# An antibody Fv against a PadR domain

The binder covers a two-part surface on the target, a bacterial PadR N-terminal domain-containing transcription regulator. A basic ridge, rich in lysine and arginine, runs from a helix end into a loop beside the strands. Next to it lies a helix face where tryptophan, alanine and valine sit among glutamates and a glutamine.

Target sequence: MLPIERLQKSNTIENLWIYILALLKKRKIYAWEIPAVIEQELGFKPGKITPYRVLYRLEKVGFVKSEIKERRRIYQITEKGQKELKKAKKFYQVVIKWLEN

Starting Fv: VH: EVQLQESGPSLVKPSQTLSLTCSVTGDTRKVAILSWIRKFPGNKLEYMGYIPYDGGTLYHPSLKSRISITRDTSKNQHYLQLSSVTTEDTATYYCANFTGDYWGEGTLVTVSA VL: DIVLTQSPATLSVTPGDSVSLSCRASQSVSSNVHWYQQKSHESPRLLIKYASQLLSGIPSRFSGSGSGTDFTLSINSVETEDFGMYFCQQGWDYPYTFGGGTKLEIK

The two are predicted to dock like this:
């Protein structure tokens, strides 16, 4: 595996919570939709179980919330989750500055 | 770019099933999630439902018992079926990508005895 | 279902006038409101996404604002090509819904 490929994996597949928050900032999404939405919008395929484990953890810490609608679980971002997403974006800006020069 | 085109009969009798096809050409990646929308006489728009990439569907609750949205990825075609139509289903039917940047030309379907 | 109420239903103006069209949601839709123009015999055309993001190729005289429940489409100095129907649409919570439309017509 080339170094760039490991970087991409670690910042997408292995760091999925950022992208789930970003998607949920735009709209409410049913749990069953989330793997397909990740693949379509972001261009990488998550593991079968990983998105659901991430959703569970994000809800536990209050970054997302869910409810049952039409017998299916639908998620949305919370204000706390939006603030956490902003912190993540600022962190990436810092990392870019470390690579400059 | 991507092009969407609806096709199907323009006249359907009450109680029959309305069947439409949306053909997708060009960059099909831009239409991974396809929606059906209709515009009634009097300029009212209704979002009928959508089919995401993995083939699950979401339907407007008022249509749930009579609507089916399906696709054939090998033909780049999406299908709408609406059963038990009445004159109140007379509308122009559109397919569009989920984000709404690409719409078909629309097809007028009249439900009349 | 989230109801979007557009006002006014009809807006009669002279080319050169500046106008604002209102869209109010029955509950918060965050910023997930989109504005479409539809002229006679044409498909809807997306003008603005997520309340304020102007699509490429749309004239800068169009702008959008709002969040939560109150949204506005503004047209600065209406041109003759702008006459037609304008719809808002929410994509926050399913089922997604459209407003009833505002007809922009020549006075």
């Amino acid at each position: 595996m080339l170094p760039i490929e490991r970087l991409q994996k670690s910042n997408t597949i292995e760091n999925l919570w950022i992208y789930i928050l970003a998607l949920l900032k735009k709209r409410k999404i049913y749990a069953w939709e989330i793997p397909a939405v990740i693949e379509q919008e972001l261009g990488f395929k998550p593991g079968k179980i990983t998105p659901y484990r991430v959703l569970y953890r994000l809800e536990k810490v209050g970054f997302v919330k869910s409810e049952i609608k039409e017998r299916r679980r639908i998620y949305q971002i919370t204000e706390k989750g939006q603030k956490e997403l902003k912190k993540a974006k600022k962190f990436y800006q810092v990392v870019i500055k470390w690579l400059e020069n | 770019e991507v092009q969407l085109q609806e096709s199907g009969p323009s006249l359907v009798k009450p109680s029959q099933t309305l069947s439409l096809t949306c053909s997708v050409t060009g960059d099909t990646r831009k239409v991974a999630i396809l929606s059906w929308i209709r515009k009634f006489p009097g300029n009212k728009l209704e979002y009928m439902g959508y089919i995401p990439y993995d083939g699950g569907t979401l339907y407007h609750p008022s249509l749930k018992s009579r609507i089916s949205i399906t696709r054939d990825t090998s033909k780049n075609q999406h299908y709408l079926q609406l059963s038990s139509v009445t004159t109140e289903d007379t509308a122009t039917y559109y397919c569009a990508n989920f984000t709404g940047d690409y719409w078909g030309e629309g097809t007028l379907v009249t439900v009349s005895a | 279902d989230i109801v979007l109420t557009q006002s006014p239903a009809t807006l009669s103006v002279t080319p050169g006038d500046s106008v604002s069209l209102s869209c109010r949601a029955s509950q918060s839709v965050s910023s997930n409101v989109h504005w479409y123009q539809q002229k006679s015999h044409e498909s809807p055309r997306l003008l603005i996404k997520y309340a304020s993001q102007l699509l490429s190729g749309i004239p800068s005289r169009f702008s959008g604002s709002g969040s939560g429940t109150d949204f506005t489409l503004s047209i600065n100095s209406v041109e003759t090509e702008d006459f037609g129907m304008y719809f808002c649409q929410q994509g926050w919570d399913y089922p997604y819904t459209f407003g009833g439309g505002t007809k922009l017509e020549i006075k």

All structures are computed, and each verdict on binding is a prediction from a modelled interface, not a measurement. Binder residues carry H: or L: for the heavy or light chain, and target residues have no prefix. Numbering is sequential along each chain. Each design is compared with its parent, the best design so far.

## The helix rim and the basic ridge

Design H:R29F/H:Y50I/L:Y50D/L:G91R has a strongly unfavorable predicted effect on binding. It has no reliable placement, so explanations rest on the parent. H:Arg29 only grazes Gln40, but H:Tyr50 makes a hydrogen bond to Glu33 that isoleucine cannot. L:Tyr50, which lies against Lys26, is also removed, and L:Arg91 may crowd and repel Arg27.

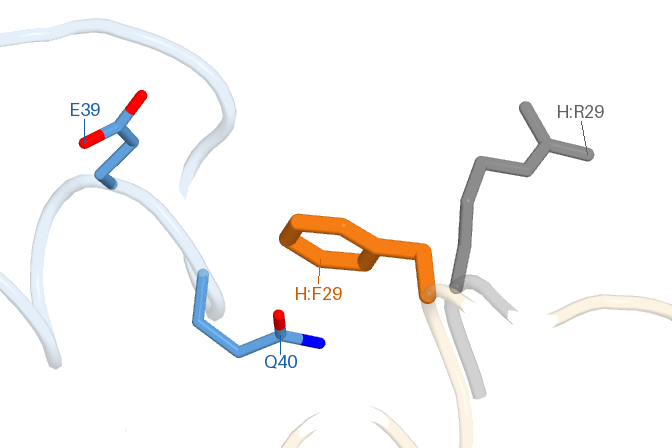
H:R29F near Glu39 and Gln40, overlaid on the parent's pose, with the old side chain gray, the new one orange and target residues blue. Each close-up shows one of several predicted models, with close polar atoms joined by dashes; the description keeps to bonds found in a majority of the models.

In the presence of H:R29K/H:T57I/L:N32L/L:W92E, predicted binding appears greatly diminished. The model finds no convincing orientation. Both heavy-chain positions are peripheral in the parent, whereas L:Asn32 hydrogen-bonds to the Lys26 backbone and L:Trp92 lies across Lys26, Arg27 and Lys28. Losing that polar group and broad ring is the likelier cause.

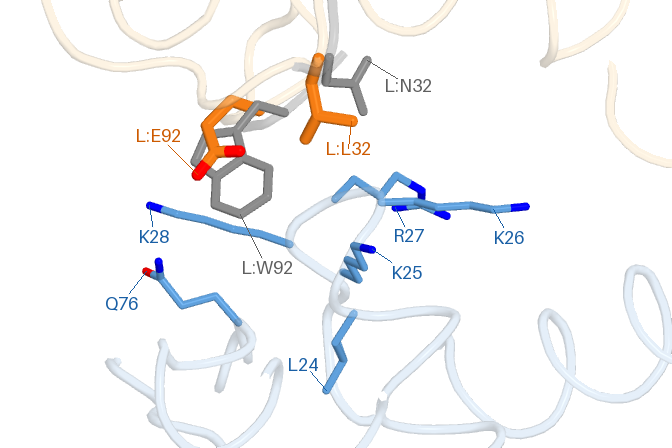
L:W92E/L:N32L on the parent's pose, beside Leu24 through Lys28 and Gln76.

If the binder acquires H:Y53M/L:N32M, the complex is expected to be far less stable. Its geometry becomes uncertain. H:Tyr53 merely brushes Ala36 and Glu39, so suspicion falls on L:Met32, whose side chain cannot donate a hydrogen bond to the Lys26 backbone.

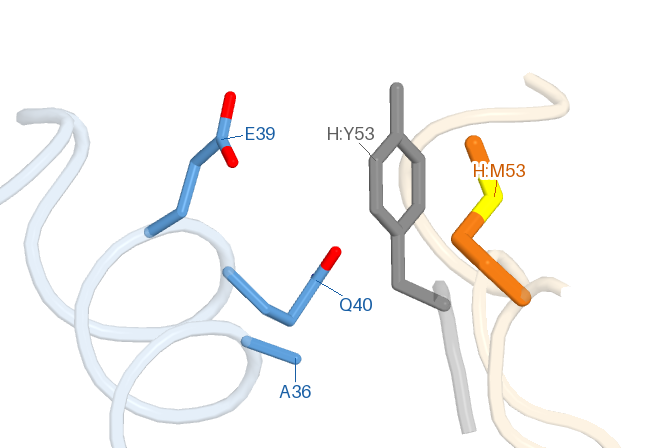
H:Y53M on the parent's pose, near Ala36, Glu39 and Gln40.

Here L:W92E/L:D93W is examined, and predicted binding is sharply diminished. No dependable pose emerges. Glutamate might seem suited to a basic ridge, but these swaps give up both the packing of L:Trp92 and the salt bridges from L:Asp93 to Lys28 and Lys69. Ring and charge apparently cannot trade places.

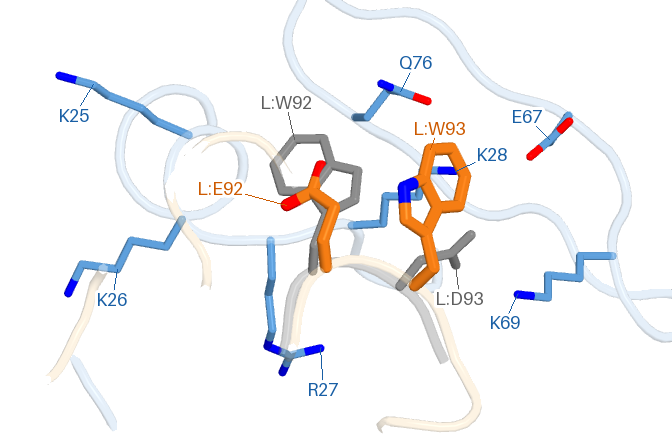
L:W92E/L:D93W on the parent's pose, with Lys26, Arg27, Lys28 and Lys69.

## The helix face and neighboring contacts

Following H:Y50F/H:L58F/H:F98I/L:W92F, the modelled complex shows severely impaired binding. All three heavy-chain positions lose steady contact: H:50 with Glu33, H:58 with Tyr30 and Trp32, and H:98 with Arg27. H:Ala32 also leaves Gln40. L:Phe92 keeps Arg27 and Lys28 but misses Lys26. Even conservative swaps can remove useful chemistry, such as a tyrosine hydroxyl.

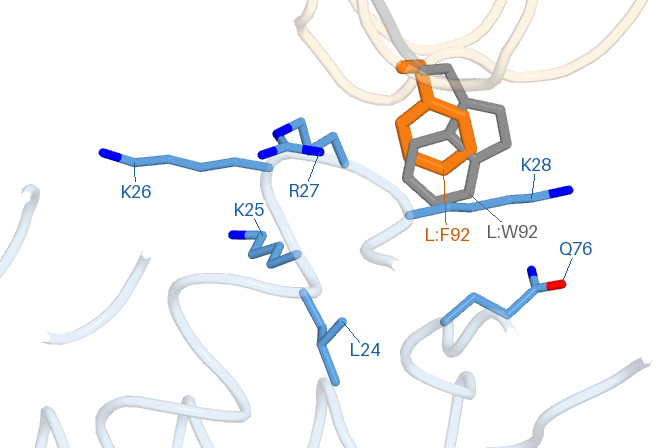
L:W92F beside Leu24 through Lys28 and Gln76.

Relative to the parent, H:A32P/H:P52V is predicted to improve binding. H:Pro32 touches Glu39 as well as Gln40, and H:Val52 adds Ala36 to its Trp32 contact. H:Phe98 and H:Thr99 also settle against Gln40. Compact nonpolar side chains seem to fit this helix, though neither swap is tested alone. This design becomes the parent.

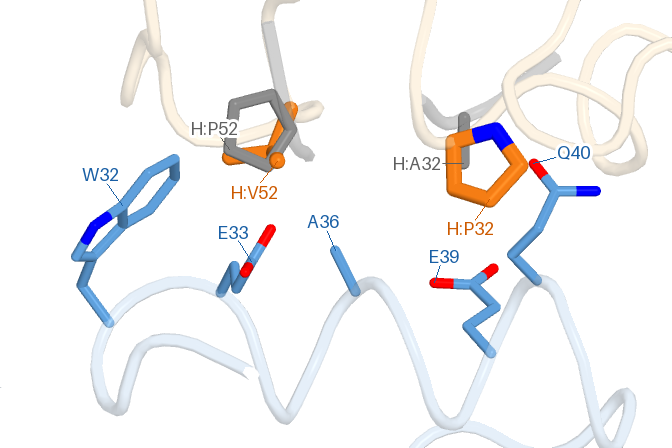
H:P52V/H:A32P near Trp32, Ala36, Glu39 and Gln40, with the old binder overlaid on the new pose.

Design H:T57E/H:T99Q has a roughly neutral predicted effect on binding. H:57 hydrogen-bonds to Arg72 through its backbone with either side chain. H:Gln99 trades packing against Gln40 for a hydrogen bond to Glu41, apparently an even exchange. Neither swap is kept.

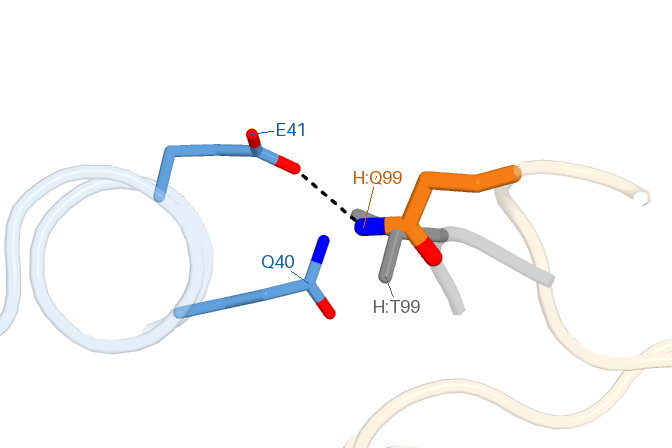
H:T99Q beside Gln40 and Glu41.

With H:I33D/L:Y50A/L:D93L present, modelled binding appears much weaker. The Fv cannot be placed with confidence. H:Asp33 would put a charge where isoleucine meets nonpolar Ala36 and Val37. L:Ala50 lacks the tyrosine that touches Lys26 and hydrogen-bonds to Glu41, and L:Leu93 cannot form salt bridges. Any of these could contribute.

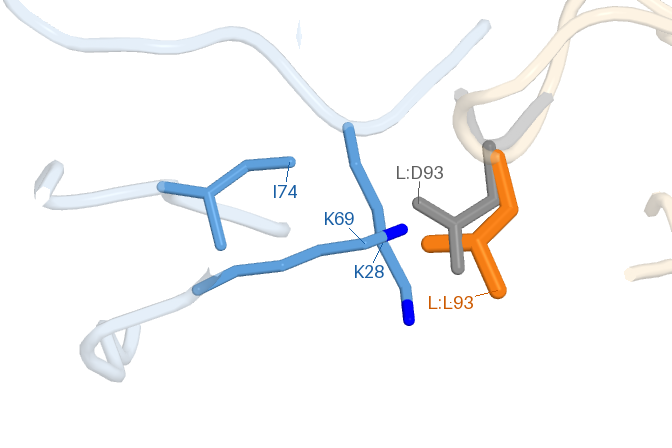
L:D93L on the parent's pose, near Lys28, Lys69 and Ile74.

Assuming the binder acquires H:Y53R/H:F98L/L:N32T/L:Y94F, the complex is predicted to be more stable. Where tyrosine has no steady contact, H:Arg53 forms a salt bridge with Glu39 and meets Gln40 through packing and a backbone hydrogen bond. H:Leu98 keeps Arg27 but releases Gln40. L:Thr32 preserves the bond to the Lys26 backbone, and L:Phe94 still bonds to Lys69 through its own backbone, which needs no hydroxyl.

Elsewhere, H:Tyr50 gains a hydrogen bond to Arg27 and L:Trp92 reaches Gln76, while H:Ile33, H:Leu58 and H:Thr99 lose some helix packing. The new salt bridge plausibly helps, but is not isolated. All four swaps carry forward.

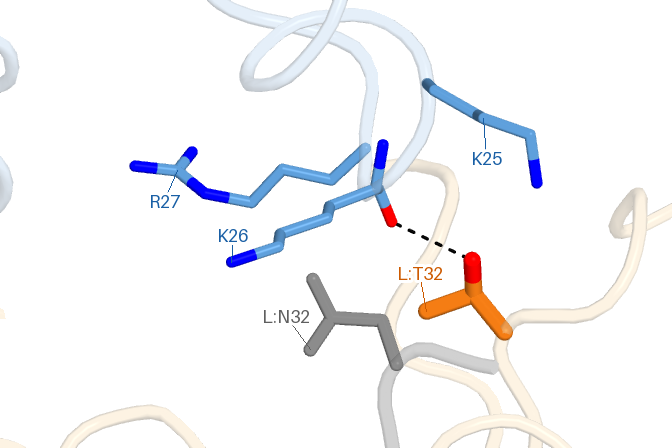
L:N32T beside Lys25, Lys26 and Arg27.

Next, H:G56V/H:D101E/L:S31N is examined, and predicted binding is enhanced. H:Gly56 hardly reaches Trp32, whereas valine rests against Trp32, Glu33 and Ala36. H:Pro32 and H:Ile33 gain contact with Glu41, and H:Val52 with Val37. The other two swapped positions have no steady target contact before or after, so added packing by H:Val56 is the likeliest explanation. This design is the new parent.

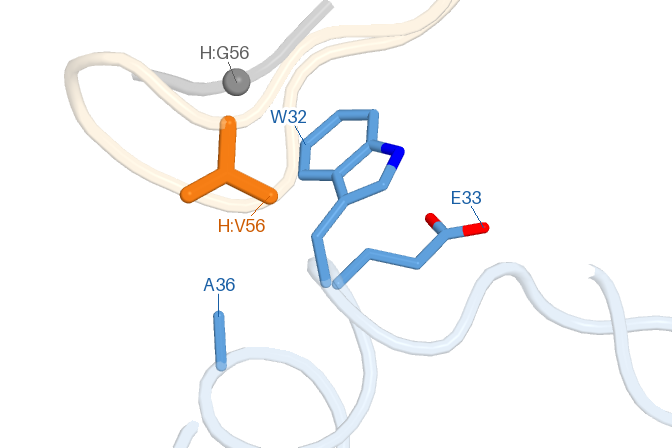
H:G56V beside Trp32, Glu33 and Ala36.

Following H:T28L/H:P32A/H:V52S, the complex shows greatly impaired predicted binding. H:28 makes no steady contact either way. H:Ala32 retains Gln40 but loses Glu41, as H:Ile33 does. Small, polar H:Ser52 only grazes Ala36, where valine covers Ala36, Val37 and Gln40. Thinner packing along the helix probably accounts for the drop.

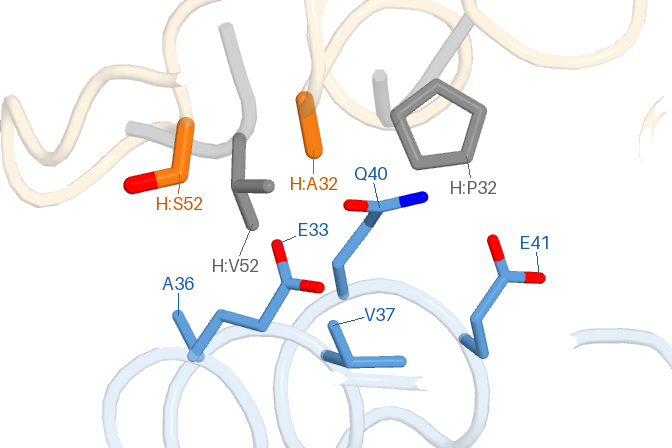
H:V52S/H:P32A with Glu33, Ala36, Val37, Gln40 and Glu41.

## Around CDR-H2 and the light-chain loops

Compared with the parent, H:R53L/L:T32Y is predicted to reduce binding greatly. No trustworthy arrangement is found. Leucine cannot keep the Glu39 salt bridge, and tyrosine may be too long for the spot where threonine meets the Lys26 backbone.

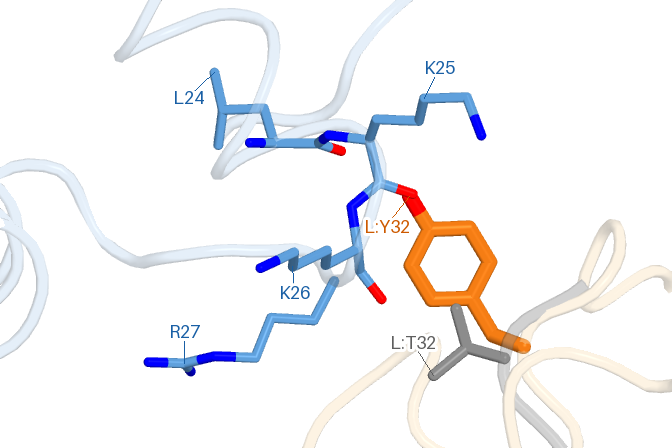
L:T32Y on the parent's pose, beside Leu24 through Arg27.

Design H:P32V/H:V52L/H:V56K/H:L58R is strongly unfavorable for predicted binding. H:Val32 still engages the helix, but H:Leu52 exchanges Val37 and Gln40 for Trp32, and H:Lys56 keeps only Trp32. H:Arg58 gains a salt bridge with Glu33 while approaching the like charge of Lys69, and H:Tyr50 loses its bond to Arg27. Repulsion and altered fit may outweigh the new contacts.

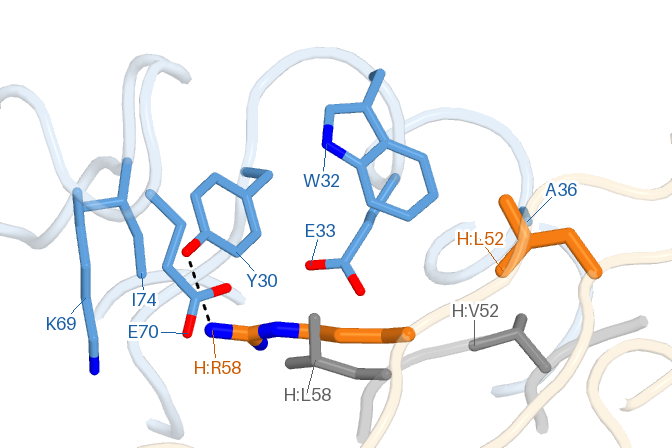
H:L58R/H:V52L with Tyr30, Trp32, Glu33, Ala36 and Lys69.

In the presence of H:T57V/L:S30N/L:Y50F/L:W92L, computed binding appears greatly diminished. The pose is unresolved. H:Thr57 and L:Ser30 have little or no contact in the parent, and L:Phe50 retains a ring that could meet Lys26. The main suspect is L:Leu92, probably too small to span Lys26, Arg27, Lys28 and Gln76.

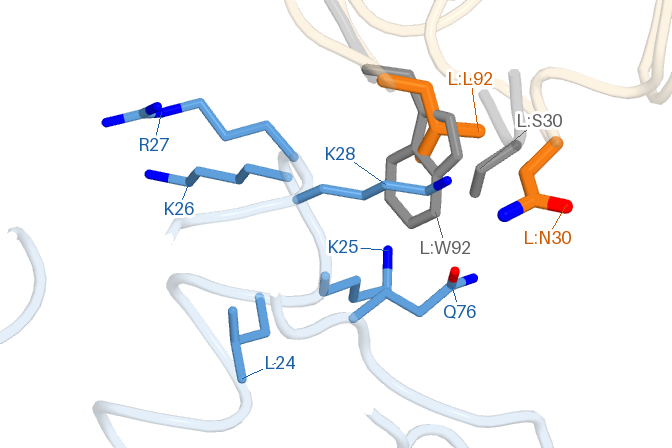
L:W92L/L:S30N on the parent's pose, near Leu24 through Lys28 and Gln76.

Should the binder acquire H:L58K/H:L98R/L:Y96W, the complex is expected to be much less stable. H:Lys58 pairs with Glu70 and H:Arg98 with Glu41, but H:Arg98 also presses a positive charge against Arg27. Arg27 meanwhile loses its hydrogen bonds to both L:96 and H:Tyr50. Its poorer surroundings seem to cost more than the salt bridges return.

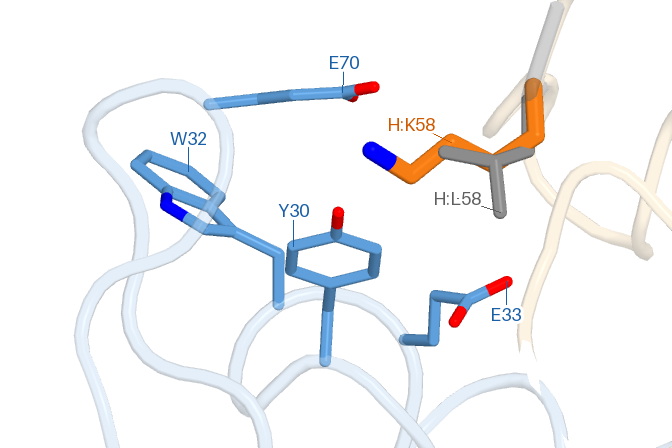
H:L58K with Tyr30, Trp32, Glu33 and Glu70.

Here H:V56K/L:D93Y is examined, and predicted binding falls steeply. H:Lys56 touches Trp32 but gives up Glu33 and Ala36. L:Tyr93 lies against Lys28, Lys69 and Ile74 without aspartate's salt bridges, and H:Tyr50 loses its Arg27 bond. Packing may be a poor substitute for charge between these lysines, though the swaps cannot be separated.

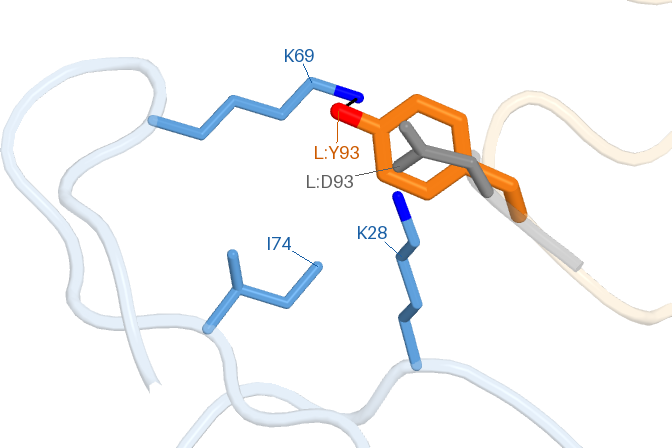
L:D93Y beside Lys28, Lys69 and Ile74.

## The whole interface

The best design carries H:A32P/H:P52V/H:Y53R/H:G56V/H:F98L/H:D101E and L:S31N/L:N32T/L:Y94F, and is predicted to bind far better than the start, with a confidently modelled interface.

Final Fv: VH: EVQLQESGPSLVKPSQTLSLTCSVTGDTRKVPILSWIRKFPGNKLEYMGYIVRDGVTLYHPSLKSRISITRDTSKNQHYLQLSSVTTEDTATYYCANLTGEYWGEGTLVTVSA VL: DIVLTQSPATLSVTPGDSVSLSCRASQSVSNTVHWYQQKSHESPRLLIKYASQLLSGIPSRFSGSGSGTDFTLSINSVETEDFGMYFCQQGWDFPYTFGGGTKLEIK

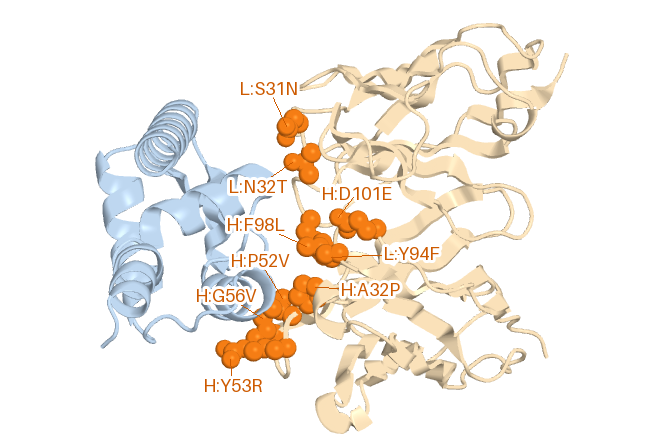
The final complex, with the target pale blue, the binder pale orange and side chains that differ from the start as orange spheres.

Along the helix, the predictions favor compact nonpolar side chains: proline at H:32, isoleucine at H:33, and valine at H:52 and H:56, with arginine at H:53 to pair with Glu39. On the basic ridge they favor tryptophan's broad ring at L:92, aspartate at L:93 between Lys28 and Lys69, and a small hydrogen-bond donor, threonine or asparagine, at L:32. Around Arg27 they favor tyrosines at H:50 and L:96 and a hydrophobic residue at H:98.

They disfavor bulky side chains at L:32, smaller ones at L:92, loss of the L:93 charge, and positive charges at H:56, H:58 or H:98, even where a salt bridge forms. Because every design combines swaps, these preferences for individual positions remain inferences.